Substitutions in a nanobody against a VapC ribonuclease

The site on this VapC toxin family PIN domain ribonuclease, from the Bacteroidota/Chlorobiota group, poses a problem of mixed chemistry. Its helices and loops place hydrophobic side chains among acidic and basic ones, so a binder has to cover nonpolar surface without stranding a charge away from water.

The target sequence is: MEEPMRRGFDTGYFVKYATGELSELHRQALRDLAVEDRRGVANGLVIYELKKLGYRGVLDMEDAEWLAEIVGDACEVDRYLSDSFLDEAARLSHGNDLSMADAMMLATALRHDADELYTTDHDLLAYEGPIEVVLV

The starting nanobody is: EVQLVESGGGLVQPGRSLTLSCAASGFTKSPDVMGWYRQAPGKQRELVAAILYDKIVYADSVKGRFTISRDNAKNSIYLQMNSLRPEDTALYYCAAGSFSSDFDDYWGQGTQVTVSS

Computed backbone of the complex, before any changes:
Amino acid sequence: MEEPMRRGFDTGYFVKYATGELSELHRQALRDLAVEDRRGVANGLVIYELKKLGYRGVLDMEDAEWLAEIVGDACEVDRYLSDSFLDEAARLSHGNDLSMADAMMLATALRHDADELYTTDHDLLAYEGPIEVVLV
Amino acid sequence: EVQLVESGGGLVQPGRSLTLSCAASGFTKSPDVMGWYRQAPGKQRELVAAILYDKIVYADSVKGRFTISRDNAKNSIYLQMNSLRPEDTALYYCAAGSFSSDFDDYWGQGTQVTVSS
Repeated sequence: MEEPMRRGFDTGYFVKYATGELSELHRQALRDLAVEDRRGVANGLVIYELKKLGYRGVLDMEDAEWLAEIVGDACEVDRYLSDSFLDEAARLSHGNDLSMADAMMLATALRHDADELYTTDHDLLAYEGPIEVVLV
Repeated sequence: EVQLVESGGGLVQPGRSLTLSCAASGFTKSPDVMGWYRQAPGKQRELVAAILYDKIVYADSVKGRFTISRDNAKNSIYLQMNSLRPEDTALYYCAAGSFSSDFDDYWGQGTQVTVSS
């Protein structure tokens, strides 16, 4: 019996979800989890970044809040910032030339033993560890 | 060092047109969002238009009159402003940001647009 696929998702994934710019294959990645009564993994920074888009007017604030609610329903949102997590995120940032946010999303995926991380950020392709970075 | 430089502002009569340009330099990768904001005296800064990946967003007050475009080869964005009204008078800012960036939002210094008879 095959282990269930574990998937992480970043802010760019959810923005493309909301704007209708995901391929059917990439949209299915989240929907397949829901059909199996399972949740993806996201860092709490996703919620922050979605709300920032609302305050900036790039999304209507109602849409930004709705999307943040969808993230909380579809994903386990990890807000855990232990010293070991922060050390891991810093190492990933330095070693792969990633922004703090990218490094924290990658570190969250690693903490949850994710098999895949769905992202819009090409910088994450520099990562050569066990998580498959899926560019959407 | 990231820099955003606006140009193209000026004084124009109502009903006329103006094109704003924003040249971006110093980015190591393309930002997730680029756009135009404006601030009139005594008012809050508001979004005018933005490019969010392949999606274009406009404020309701400018729909049908303004057009945003991007030239990826020149790393630049433009705002074509047609049928200008006195209410469009404001300082116009170019802005760029990343969803995955930890507060690396960037703003230009602004270019003034004045629409007056």

Numbering runs sequentially along each chain and follows no antibody scheme. All structures and effects described here come from computational prediction, and none is measured.

The first mutant combines L52F and D105L. In the starting nanobody, L52 of CDR2 rests against target V15 and V58, while D105 of CDR3 forms salt bridges with target K52 and R56. The pair is predicted to be damaging. No reliable pose emerges, so crowding by the ring and loss of charge pairing are both only possible explanations.

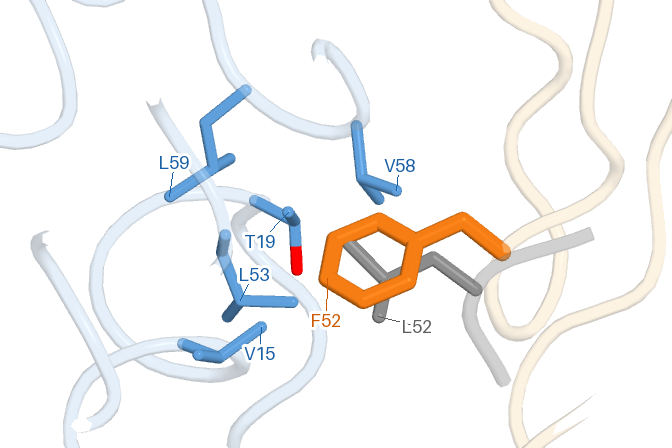
L52F is shown near target V15 and V58, with the old side chain gray, the new one orange and target residues blue. Throughout, dashed lines are the polar contacts of just the one model drawn; only those that persist from model to model count as bonds in the text.

L52G comes next, with F99Y in CDR3, where the phenylalanine lies against target T11, G12, V15 and L53. Predicted affinity falls, and the binding geometry is uncertain. Glycine removes the leucine's packing surface and tyrosine brings a hydroxyl into largely nonpolar surroundings, either of which could be costly.

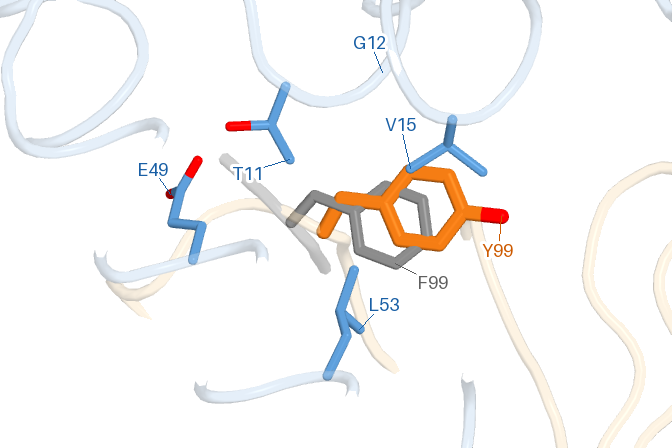
F99Y is shown among target T11, G12, V15, E49 and L53.

S98E and S100L both alter CDR3. Binder S98 has no consistent partner, whereas S100 hydrogen-bonds to target D102 and, through its backbone, to target E49. The substitutions are predicted to be tolerated, without a gain, so the starting design remains the current lead. E98 finds no steady partner either, and L100 settles against target T11 and L53. Binder F99 loses those residues and V15 but meets target S99, while binder S101 reaches target E49 and binder D102 pairs with target K52. The loop seems to exchange one arrangement for another of similar worth.

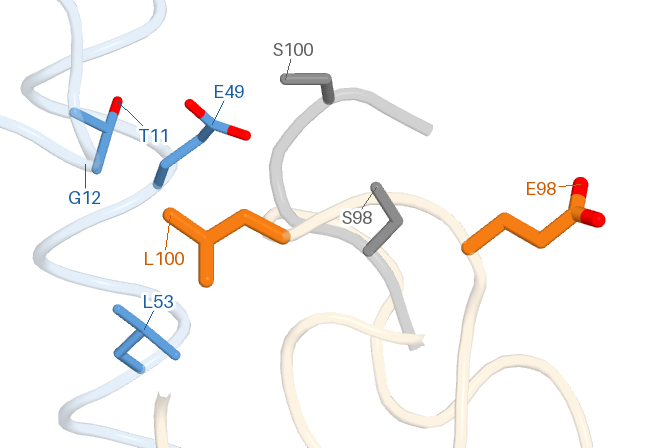
S100L and S98E are shown with target T11, E49 and L53, the old binder overlaid on the new pose.

S100V and D105Q replace the same hydrogen-bonding serine and the aspartate that pairs with target K52 and R56. Together they are predicted to diminish binding. The complex cannot be modelled with confidence, though a neutral amide is probably a poorer partner for that basic patch.

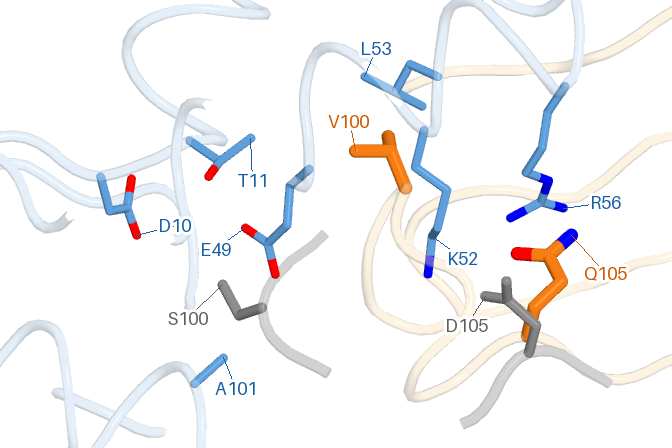
S100V and D105Q are overlaid on the earlier pose, near target E49, K52 and R56.

At those same positions, S100K and D105R swap in basic side chains for the serine facing target acids and the aspartate facing target bases. Predicted affinity falls. There is no dependable pose to inspect, but in the starting geometry R105 would face like charges, and K100 might be too long for its space.

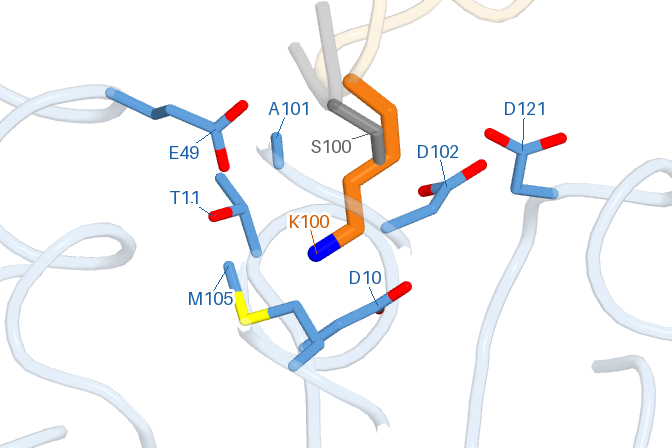
S100K is shown with target D10, E49, D102 and D121.

Another mutant pairs S100L with D102M. The binder's own D102, in CDR3, only grazes target M100. This combination is predicted to be damaging, and its placement is unresolved. Because L100 is tolerated alongside E98, suspicion falls on the methionine, which cannot make the salt bridge to target K52 seen in that earlier mutant.

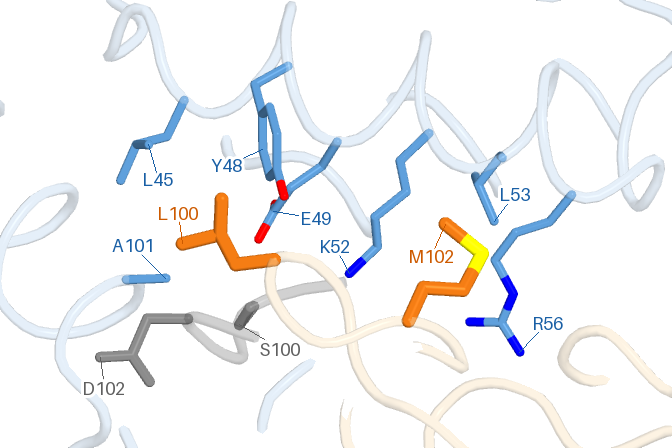
S100L and D102M are overlaid on the earlier pose, beside target Y48, E49, K52 and L53.

L52F with D102E enlarges the leucine lying on target V15 and V58 and lengthens the acid near target M100. Predicted affinity drops, with no trustworthy pose. The acid keeps its charge and starts with little contact, so the ring is the likelier cause, although it is not tested alone.

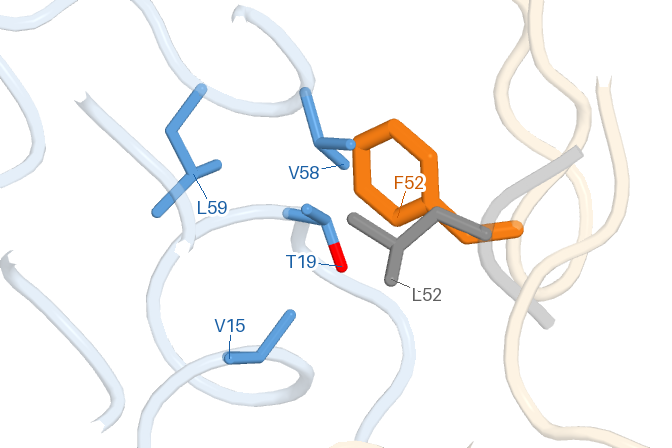
L52F is shown against target V15, T19, V58 and L59.

L52G and D54I both fall in CDR2, removing that leucine's side chain and an aspartate that sits close to the like charge of target E21. The mutant is predicted to diminish binding. Its contacts cannot be assigned, but any relief of repulsion may be outweighed by lost hydrophobic packing.

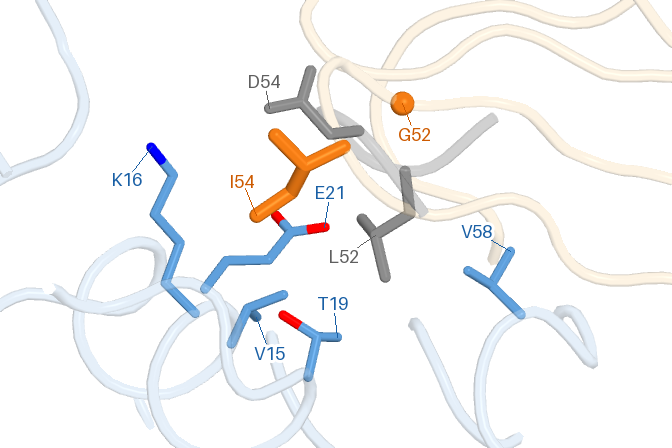
D54I and L52G are overlaid on the earlier pose, near target V15, E21 and V58.

In the next mutant L52F accompanies F103L, at a CDR3 position that only brushes target M100. The substitutions are predicted to be damaging and yield no convincing pose. F52 has now fared poorly with three different companions, which suggests that the surface at target V15 and V58 suits leucine better than a rigid ring.

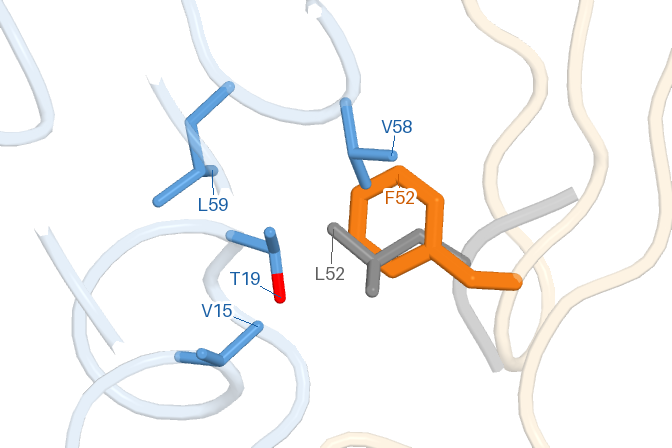
Target V15, T19, V58 and L59 are drawn around L52F.

L52R and D102Q put a charge in place of the leucine on those valines and neutralize the aspartate near target M100. Predicted affinity falls, leaving the starting design as the current lead. The pose is again uncertain, but a guanidinium group would plausibly pay to shed water against nonpolar side chains.

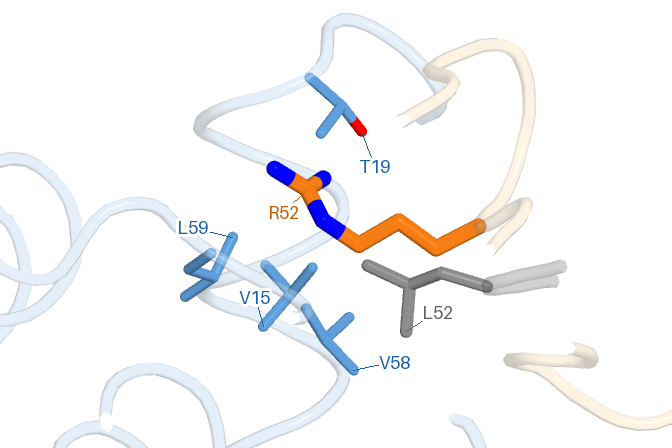
L52R is shown beside target V15, T19, V58 and L59.

D54E and D102S change the binder aspartates near target E21 and M100, respectively. Predicted affinity rises, and this mutant becomes the current lead. E54 makes a backbone hydrogen bond to target E21, although the like charges remain close. S102 lightly touches target Y48, E49, M100 and A101. Elsewhere, binder D105 gains packing against target R56, and binder S100 loses its backbone bond to target E49. Removing an acid near E49 may help, as may the new bond to E21, but the two substitutions cannot be separated.

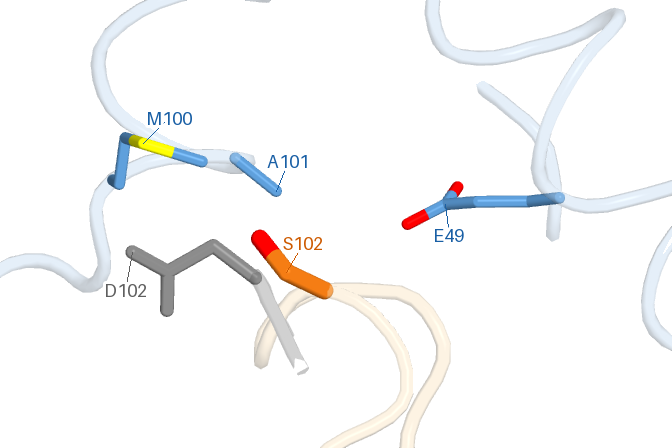
D102S is shown with target E49, M100 and A101.

On this background come K29G and F103W. K29, in CDR1, forms salt bridges with target D121 and D123, while F103 now just reaches target K52. The pair is predicted to be tolerated, with affinity about level, and is not carried forward. G29 has no lasting contact, whereas W103 lies against target L45 and Y48 and makes a backbone hydrogen bond to target K52. A gain in CDR3 may be offsetting a loss in CDR1.

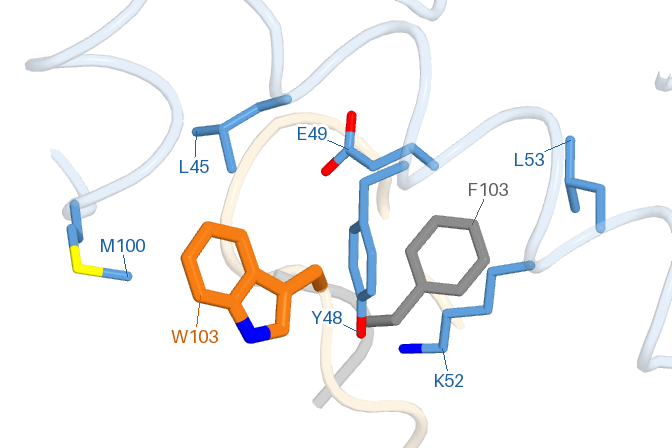
F103W is shown near target L45, Y48 and K52.

K55Y and V57N alter CDR2, where the lysine leans on target T19 and the valine skims target G57 and V58. They are predicted to boost binding greatly, and both enter the current lead. Y55 covers target T19 and L59 and makes a backbone hydrogen bond to target E21. N57 hydrogen-bonds to target D60 and to the backbone of target G57. Broader packing and better polar matching along this target loop probably contribute, in unknown proportions.

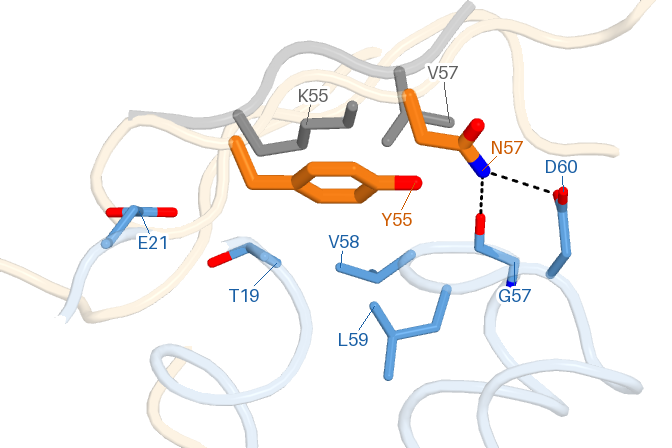
K55Y and V57N are shown with target T19, E21, G57, L59 and D60.

V33A, on its own, shortens a CDR1 side chain that presses on target V58. It is predicted to be advantageous and joins the current lead. A33 makes no steady target contact, and binder Y53 loses its packing on target V15. In CDR3, however, S102 gains a hydrogen bond to target E49, while the F103 backbone and the D104 carboxylate engage target K52. The benefit therefore looks indirect, with the smaller residue perhaps letting CDR3 settle against the helix.

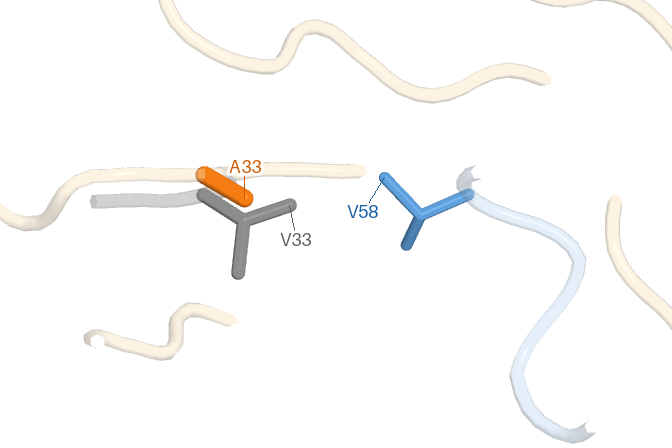
V33A is shown beside target V58.

Y55R and S100Y replace the tyrosine covering target T19 and L59 and the serine whose backbone now bonds to target S99. Predicted affinity falls sharply, and the current lead stands. Without a credible pose the cause is unclear. Arginine may forfeit the aromatic packing, and a ring at position 100 may not fit where leucine was tolerated in an earlier background.

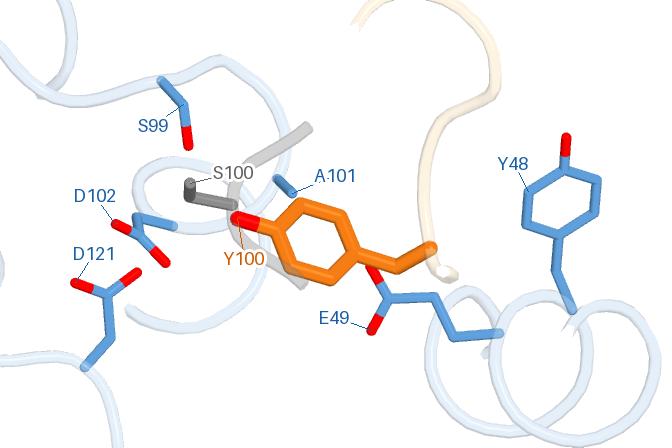
S100Y is overlaid on the earlier pose, near target E49, S99 and D102.

The best design overall carries V33A, D54E, K55Y, V57N and D102S. Its interface is modelled with confidence, and its predicted affinity is far above that of the start.

Its sequence is: EVQLVESGGGLVQPGRSLTLSCAASGFTKSPDAMGWYRQAPGKQRELVAAILYEYINYADSVKGRFTISRDNAKNSIYLQMNSLRPEDTALYYCAAGSFSSSFDDYWGQGTQVTVSS

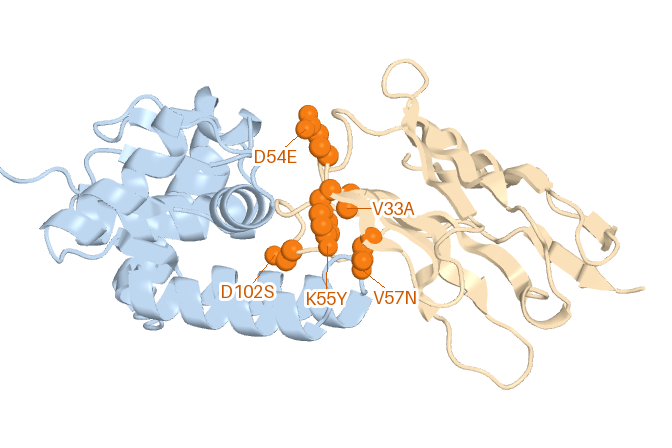
The whole final complex is shown with the target pale blue, the binder pale orange and the side chains that differ from the start as orange spheres.

The predictions favor a binder with a hydrophobic centre and well-matched polar edges. Binder L52 covers target V15, L53 and V58, while binder F99 lies over target T11, G12, E49 and L53. In CDR2, the favored combination is an aromatic residue at 55 and a hydrogen-bonding amide at 57, with Y53 reaching target K16 and T120. Framework Y37 and L47 add contacts at target R56 and G57. Position 33 does better small, and serine at binder 102 is favored together with glutamate at 54. Acids at binder 104 and 105 complement target K52 and R56. Binder K29 complements target D121 and D123, though its loss is tolerated alongside W103.

The changes to avoid are inferred from paired substitutions and so are less certain. On the binder, they are glycine, phenylalanine or arginine at 52, loss of the acid at 105, and arginine at 55 combined with a bulky ring at 100.